The target is a carrier domain-containing protein from Streptomycetaceae, possibly a single domain of it: MAELTEPGEPPRPSRPAAPRGPAASAGPGDPGALTGLVADVLRTPVEEVTEETGPATTSAWTSLRHVQIVSRVEQVYGIRFTGREARGCRTVGALRAALAGKLGAP

The starting nanobody, numbered sequentially along its chain, is: QVQLQESGGGLVQPGGSLRLSCAASGSISSFYEIGWYRQAPGKQRELVAAIVIDFGTGYADSVKGRFTISRDNAKNTVYLQMNSLKPEDTAVYYCTARNVETGRDYWGQGTQVTVSS

Predicted structure:
């Protein structure tokens, strides 16, 4: 398992929840995977999650849920956002764009 | 390099209170996210409280109303005030922080909280 910690630091950071669900089918090329991931963390029906969903459009997207969404995306897709990137993910659409940039980044 | 050191854990009876402290070796104002996770034996770590720039504070449902996260930037210290403690709050509690520029996570070594009669 790849560690993202610095040399001499404690073991890998805690994940909010293992991605192990009944169907751990999230993948980089599945557009619905991100929507489902966000819906799961927000405890919101998936059909209510849109590209405009974020703290400004739903009270479910609290600061704690934001941390959980970012962390789960990082875990599921094997990437790491900077703090600036995470701050900019104020909608599902922004999150999707940031993720795409990380997956295709040079 | 930043180091985080938790303190304030211990044994307490149900209904009691504890205040956890997390001292940082560097300025905590450079962190996007500061938080507390806990891990009970045989369970996965769970985020219980966080302070996030531009998003504010947040709490897990299981601790809302009982726990309060705060910070003192001048002392480079983060606190978790835990009131009305229950046996299910028994866990190792970890302080965490995420750097604004790199996204790097820093973790303390943990402090044990045991709630038992």
């Amino acid at each position: 398992m790849a560690e993202l910690t610095e040399p001499g630091e404690p073991p890998r950071p805690s994940r909010p929840a293992a991605p192990r669900g009944p169907a751990a089918s999230a993948g980089p090329g599945d557009p619905g995977a991100l929507t489902g991931l966000v819906a799961d963390v927000l405890r919101t029906p998936v059909e209510e999650v849109t590209e405009e969903t974020g703290p400004a459009t739903t009270s479910a997207w609290t600061s704690l849920r934001h941390v959980q969404i970012v962390s789960r995306v990082e875990q599921v897709y094997g990437i790491r956002f900077t703090g600036r990137e995470a701050r900019g993910c104020r909608t599902v659409g922004a999150l999707r764009a940031a993720l795409a940039g990380k997956l295709g980044a040079p | 390099q930043v180091q985080l050191q938790e303190s304030g854990g211990g044994l307490v009876q149900p209904g009691g209170s504890l205040r956890l402290s997390c001292a940082a070796s560097g300025s905590i104002s450079s962190f996007y996210e500061i938080g507390w996770y806990r891990q009970a034996p045989g369970k996965q770590r769970e985020l219980v409280a966080a302070i996030v720039i531009d998003f504010g504070t947040g709490y897990a449902d299981s601790v809302k109303g009982r726990f309060t996260i705060s910070r003192d930037n001048a002392k480079n210290t983060v606190y978790l005030q835990m009131n009305s403690l229950k046996p299910e709050d028994t866990a190792v509690y970890y302080c965490t922080a995420r750097n604004v520029e790199t996204g790097r996570d820093y973790w303390g070594q943990g402090t044990q909280v045991t709630v038992s009669s």

All structures and binding changes described here are computational predictions, not experimental observations.

The first trial mutates the binder's arginine 98 to phenylalanine and arginine 104 to asparagine. These CDR3 residues form salt bridges with the target's Glu74 and Glu6, respectively. The variant is expected to be a much weaker binder and has no reliable pose. Losing both charge pairs together may be the cause.

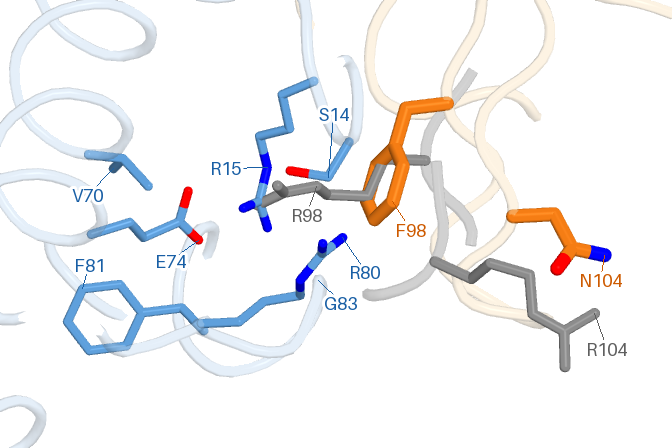
Arginine 98 to phenylalanine and arginine 104 to asparagine near target Glu74 and Arg80, with old side chains gray, new ones orange and target residues blue. Here and below, any dashes link polar atoms that lie close in one sampled model; the text follows the consensus of the predictions, so the two can differ.

The next trial takes valine 100 to threonine and glutamate 101 to glutamine. In CDR3, Val100 hydrogen-bonds backbone to backbone with target Gly83 and Arg84, while Glu101 pairs with Arg84's charge. The modelled interaction is about as strong as before, so the starting design remains the running best. Thr100 keeps the backbone bonds and Gln101 hydrogen-bonds to Arg84, which probably compensates for the lost salt bridge.

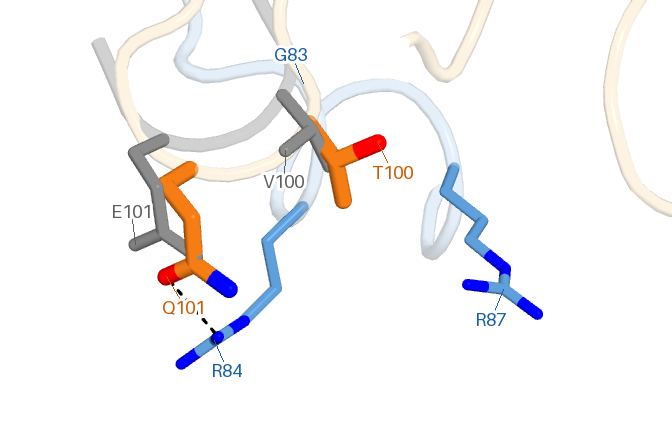
Valine 100 to threonine and glutamate 101 to glutamine, with target Gly83, Arg84 and Arg87.

Trial 3 changes glycine 58 to arginine, arginine 98 to asparagine and glycine 103 to arginine. Arg98 pairs with target Glu74, and the backbones of Gly58 in CDR2 and Gly103 in CDR3 bond to target Ser63 and Arg80. This is predicted to diminish binding sharply. The pose is uncertain, but large cations may fit poorly where backbone approaches an arginine-rich surface.

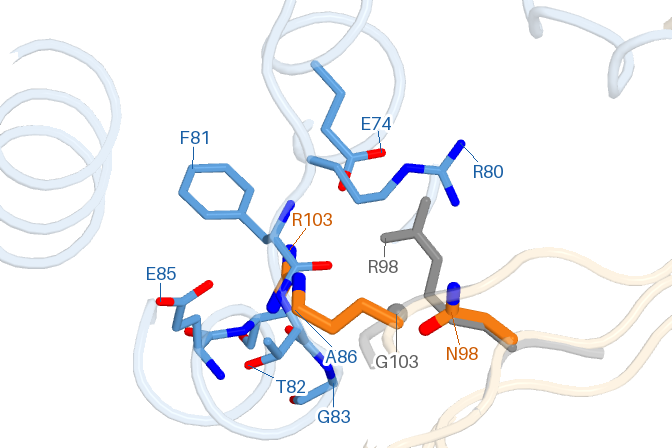
Arginine 98 to asparagine and glycine 103 to arginine, overlaid on the earlier pose near target Glu74 and Arg80.

Trial 4 combines arginine 98 to tryptophan, valine 100 to isoleucine and glutamate 101 to leucine, in the stretch that holds target Glu74, Gly83 and Arg84. It underperforms badly in silico, with no dependable placement. Hydrophobic side chains replace two salt-bridging residues, which plausibly suits this charged patch poorly.

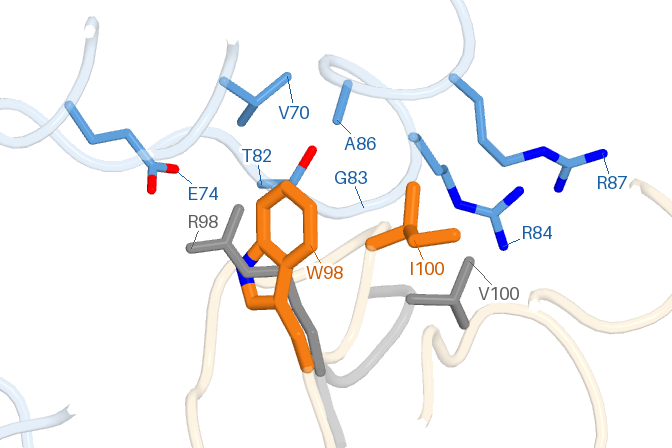
Arginine 98 to tryptophan and valine 100 to isoleucine, overlaid on the earlier pose near target Glu74 and Arg84.

In trial 5, phenylalanine 55 goes to tyrosine and arginine 98 to glutamate. Phe55, in CDR2, rests against target Pro55, Ser63, His66 and Arg90, while Arg98 reaches Glu74. The modelled interaction gets far weaker, and the pose is unresolved. Glu98 could repel Glu74, and the added hydroxyl may not fit the ring's site.

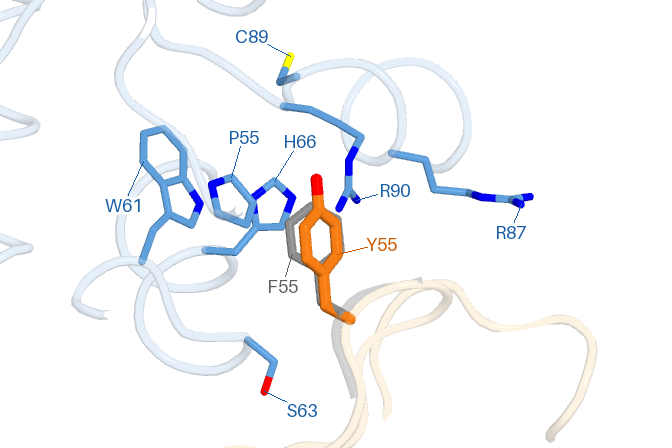
Phenylalanine 55 to tyrosine, overlaid on the earlier pose among target Pro55, Ser63, His66 and Arg90.

Trial 6 pairs arginine 98 to histidine with asparagine 99 to glutamine. Next to Arg98 and its bridge to target Glu74, Asn99 only grazes Gly83. A weaker binder is expected. No trustworthy pose emerges, though the shorter, mostly neutral histidine is probably a poor partner for Glu74.

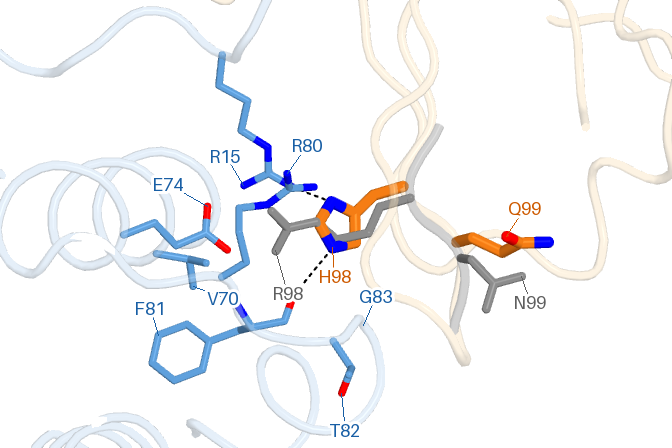
Arginine 98 to histidine and asparagine 99 to glutamine, with target Glu74, Arg80 and Gly83.

Trial 7 takes tyrosine 32 to aspartate, arginine 98 to leucine and aspartate 105 to serine. Tyr32, in CDR1, hydrogen-bonds to target His66 and lies against Gly83, Ala86 and Arg87; Arg98 and Asp105 pair with Glu74 and Arg80. The combination underperforms in silico and cannot be placed reliably. Losing a packed ring along with both bridges is a plausible cause.

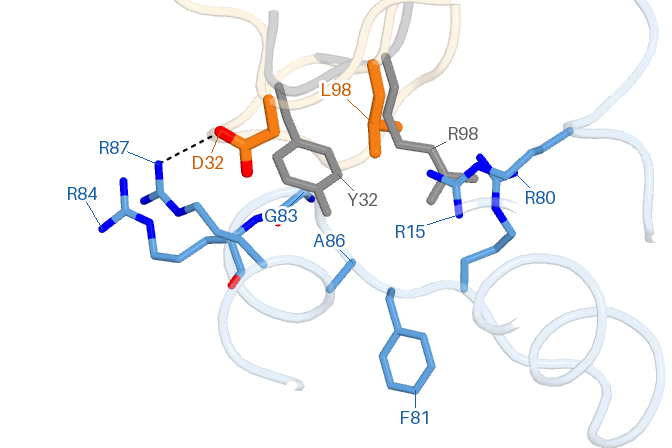
Tyrosine 32 to aspartate and arginine 98 to leucine, with target Arg80, Gly83, Ala86 and Arg87.

Trial 8 mutates alanine 50 to leucine, glycine 56 to serine and glycine 103 to asparagine. Ala50, in CDR2, brushes target Ser63 and Val67, and the glycine backbones bond to Ser63 and Arg80. Predicted binding is greatly diminished. The pose is doubtful, but each mutation adds bulk where there may be little room.

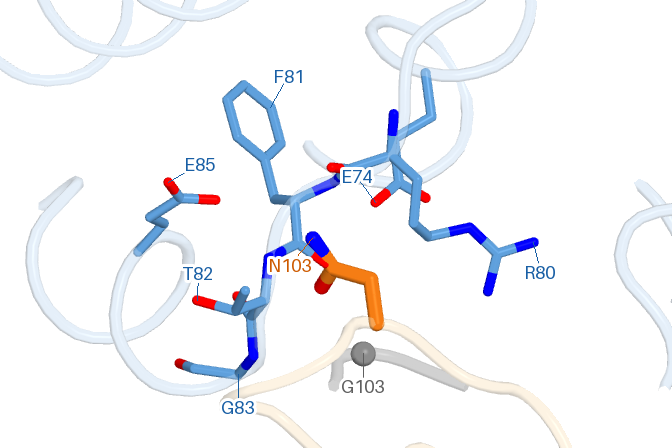
Glycine 103 to asparagine, overlaid on the earlier pose near target Arg80 and Phe81.

Trial 9 brings glycine 58 to valine, asparagine 99 to serine and glycine 103 to arginine, at positions meeting target Ser63, Gly83 and Arg80, respectively. The modelled interaction gets much weaker, with no credible pose. Arg98 is untouched here, so suspicion falls on the glycines, whose small size or flexibility may matter.

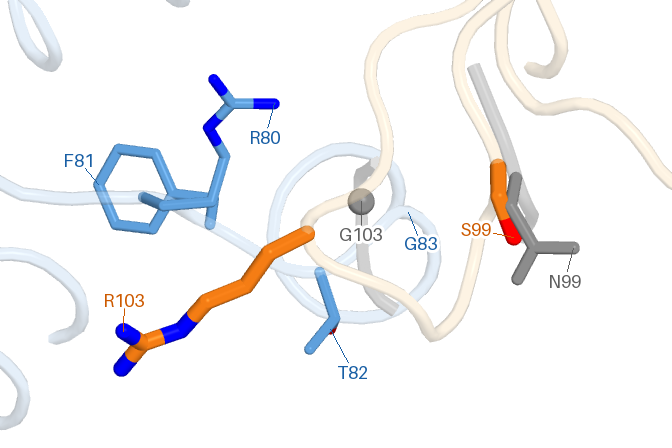
Glycine 103 to arginine and asparagine 99 to serine, overlaid on the earlier pose near target Arg80 and Gly83.

Trial 10 changes phenylalanine 55 to alanine and arginine 98 to asparagine, at the ring's seat by target Pro55 and His66 and the bridge to Glu74. This variant is expected to be a far weaker binder. Its placement is uncertain, but a methyl group would probably leave the ring's site largely empty.

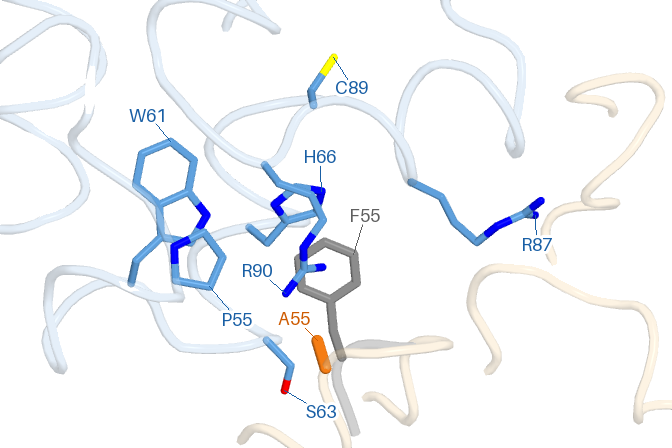
Phenylalanine 55 to alanine, with target Pro55, Trp61, His66 and Arg90.

Trial 11 stays within CDR2, with phenylalanine 55 to isoleucine and glycine 58 to phenylalanine. Both original residues touch target Ser63, Phe55 by packing and Gly58 through its backbone. In silico the pair underperforms by a wide margin and finds no secure pose. A branched chain may substitute poorly for a flat ring, or Phe58 may crowd the target's helix.

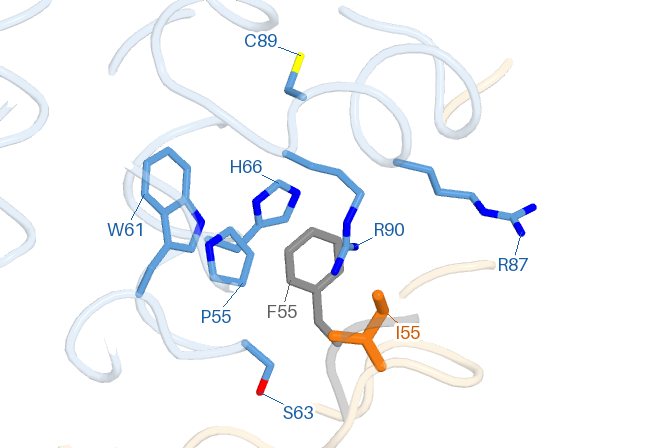
Phenylalanine 55 to isoleucine, overlaid on the earlier pose near target Pro55, Ser63 and His66.

Trial 12 takes arginine 98 to tyrosine and aspartate 105 to threonine, both salt-bridging residues, paired with target Glu74 and Arg80. The mutations are predicted to diminish binding severely, and the pose is unreliable. Removing both bridges may leave CDR3 poorly anchored.

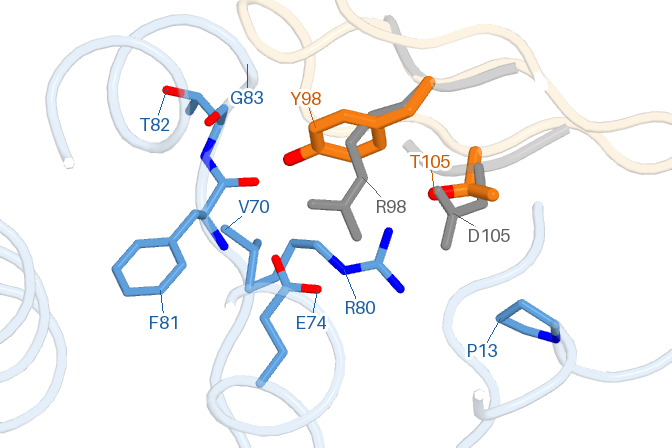
Arginine 98 to tyrosine and aspartate 105 to threonine, overlaid on the earlier pose near target Glu74 and Arg80.

Trial 13 joins arginine 98 to leucine with valine 100 to isoleucine. Arg98 bridges to target Glu74 but also lies near the like-charged Arg80, and Val100's backbone binds Gly83 and Arg84. Predicted binding is essentially unchanged, and the starting design stays the running best. Leu98 only skims Gly83, while Ile100 keeps the backbone bonds and packs against Arg84. The binder's Tyr32 gains a bond to the backbone of target Ala86, and its Asp54 a salt bridge to Arg90. These gains may offset the loss, so the Glu74 bridge is not indispensable.

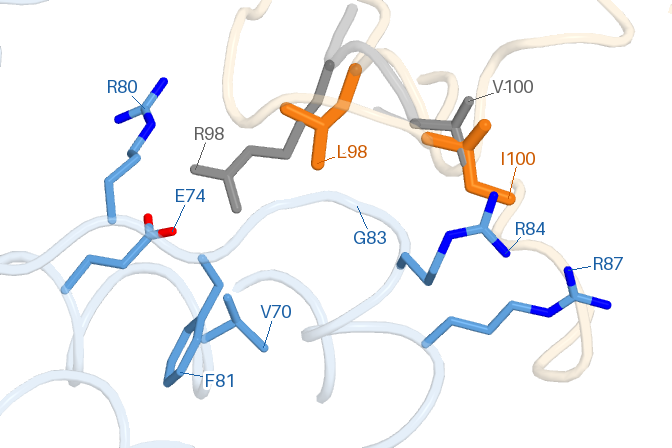
Valine 100 to isoleucine and arginine 98 to leucine, with target Glu74, Gly83 and Arg84.

Trial 14 mutates valine 100 to glutamate and arginine 104 to glutamine. Val100 holds target Gly83 and Arg84 through its backbone, and Arg104 pairs with Glu6. The modelled interaction gets stronger, and this becomes the running best. Glu100 keeps the backbone bonds, packs against Arg84 and forms salt bridges to Arg84 and Arg87, while Gln104 has no lasting contact. An acid between two target arginines is the likely gain, though shedding a positive charge may also help.

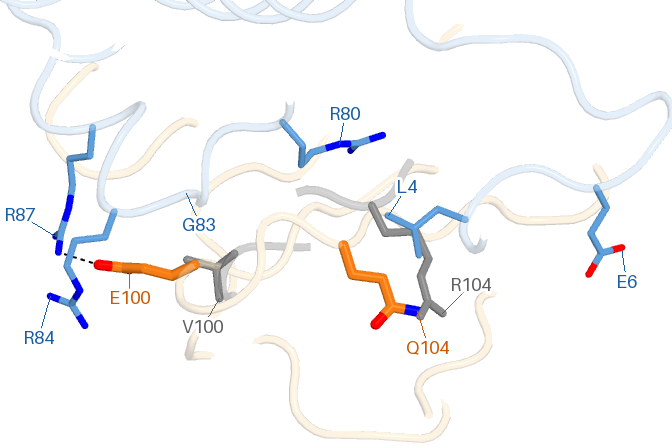
Valine 100 to glutamate and arginine 104 to glutamine, with target Glu6, Arg84 and Arg87.

On that background, trial 15 changes tyrosine 32 to phenylalanine and arginine 98 to lysine. Tyr32 bonds to target His66 and packs against Gly83, Ala86 and Arg87. Arg98 now binds Glu74 and the Phe81 backbone, close to Arg12 and Arg80. The pair outperforms the running best in silico and is carried forward. Phe32 keeps the packing without the hydrogen bond, and Lys98 keeps both polar contacts while no longer lying near Arg12. Reduced repulsion could contribute, but the two effects cannot be separated.

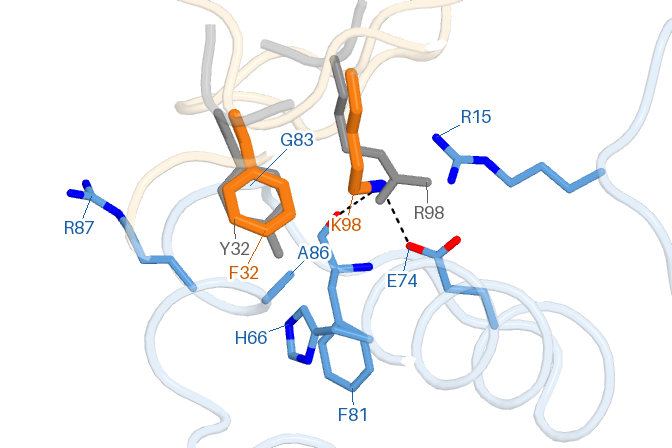
Arginine 98 to lysine and tyrosine 32 to phenylalanine, with target His66, Glu74, Phe81 and Arg87.

Trial 16 takes aspartate 54 to leucine, threonine 57 to asparagine and glutamine 104 to phenylalanine. Asp54, in CDR2, packs and pairs with target Arg87, and its backbone bonds to Arg90; Thr57 and Gln104 merely brush Ser63 and Arg80. The result is expected to be a weaker binder and is set aside. All three new residues make only glancing contact. The binder gains contacts around target Trp61 and Ser63, but its Ile53 leaves Arg87 and its Lys98 loses the Phe81 bond. Losing Asp54's grip seems the likeliest cause.

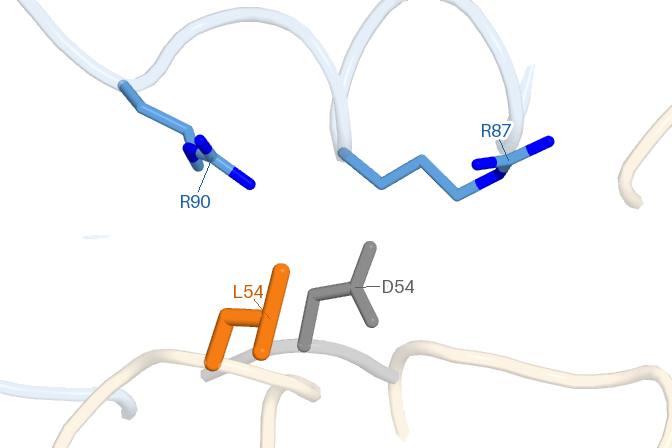
Aspartate 54 to leucine, with target Arg87 and Arg90.

Trial 17 combines glutamate 33 to serine, threonine 57 to isoleucine and glutamate 101 to aspartate. Glu33, in CDR1, pairs with target Arg15 and packs against Val67, Thr57 grazes Ser63, and Glu101 bridges to Arg84. The set is predicted to boost binding and becomes the running best. Asp101 keeps the bridge, while Ser33 and Ile57 make scant contact. The binder's Val52 now packs against target Val67, and its Glu100 gains a bond to the Arg84 backbone. The loops may seat more snugly, though the contacts do not single out one mutation.

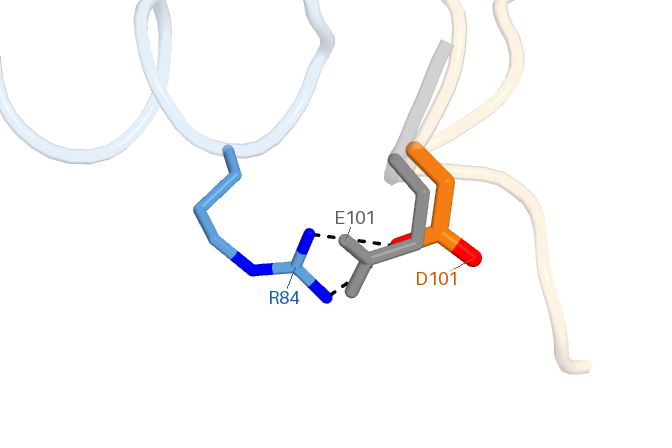
Glutamate 101 to aspartate, with target Arg84.

Trial 18 mutates phenylalanine 32 to tyrosine and aspartate 54 to asparagine. Phe32 lies against target Gly83, Ala86 and Arg87, and Asp54 engages Arg87 and Arg90. The modelled interaction gets weaker, so neither mutation is kept. Tyr32 regains the His66 bond, but Asn54 only packs against Arg87, without the salt bridge or the Arg90 bond. CDR2 also shifts, trading contacts around target Ser63 and losing packing on Val67. Together with trial 16, this suggests that the charge at position 54 matters.

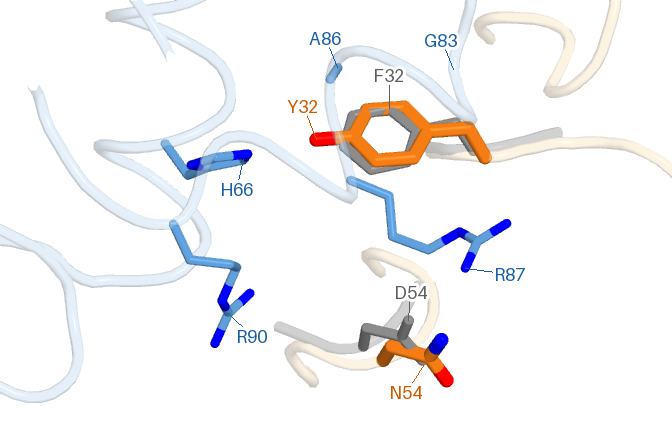
Phenylalanine 32 to tyrosine and aspartate 54 to asparagine, with target His66, Arg87 and Arg90.

The overall best design comes from trial 17 and carries Phe32, Ser33, Ile57, Lys98, Glu100, Asp101 and Gln104. It has a confidently modelled interface and is expected to be a much stronger binder than the starting nanobody: QVQLQESGGGLVQPGGSLRLSCAASGSISSFFSIGWYRQAPGKQRELVAAIVIDFGIGYADSVKGRFTISRDNAKNTVYLQMNSLKPEDTAVYYCTAKNEDTGQDYWGQGTQVTVSS

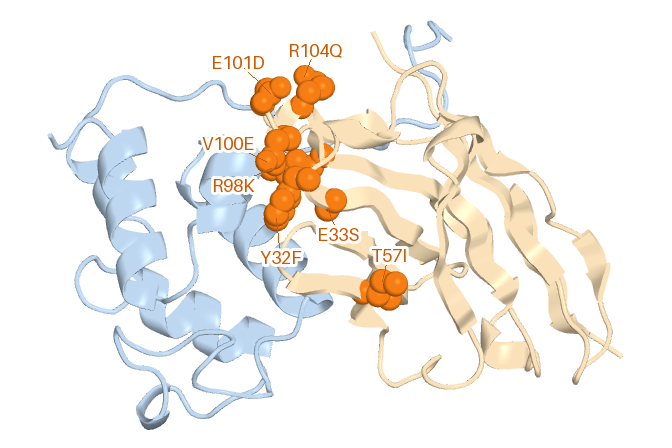
The final complex, with the target pale blue, the binder pale orange and side chains that differ from the start as orange spheres.

The predictions favor a binder that meets the target's Arg84 and Arg87 with acids at positions 54, 100 and 101, although glutamine is tolerated at 101. The backbone of binder residues 99 and 100 should lie along target Gly83 and Arg84. At binder position 98, lysine serves target Glu74 and the Phe81 backbone, though leucine breaks even in one pairing.

Around these charges, the predictions favor phenylalanine at binder position 32 against target Gly83, Ala86 and Arg87, and at 55 against Pro55, Ser63, His66 and Arg90. The binder's Leu47 and Val52 give hydrophobic cover to target Val67, and its Ile53 to Arg87. The modelled results argue against neutralizing the binder's Asp54, replacing its Phe55, putting an aromatic or acid at 98, or adding side chains at Gly56, Gly58 and Gly103, with the caveat that each of these is tested only alongside other mutations.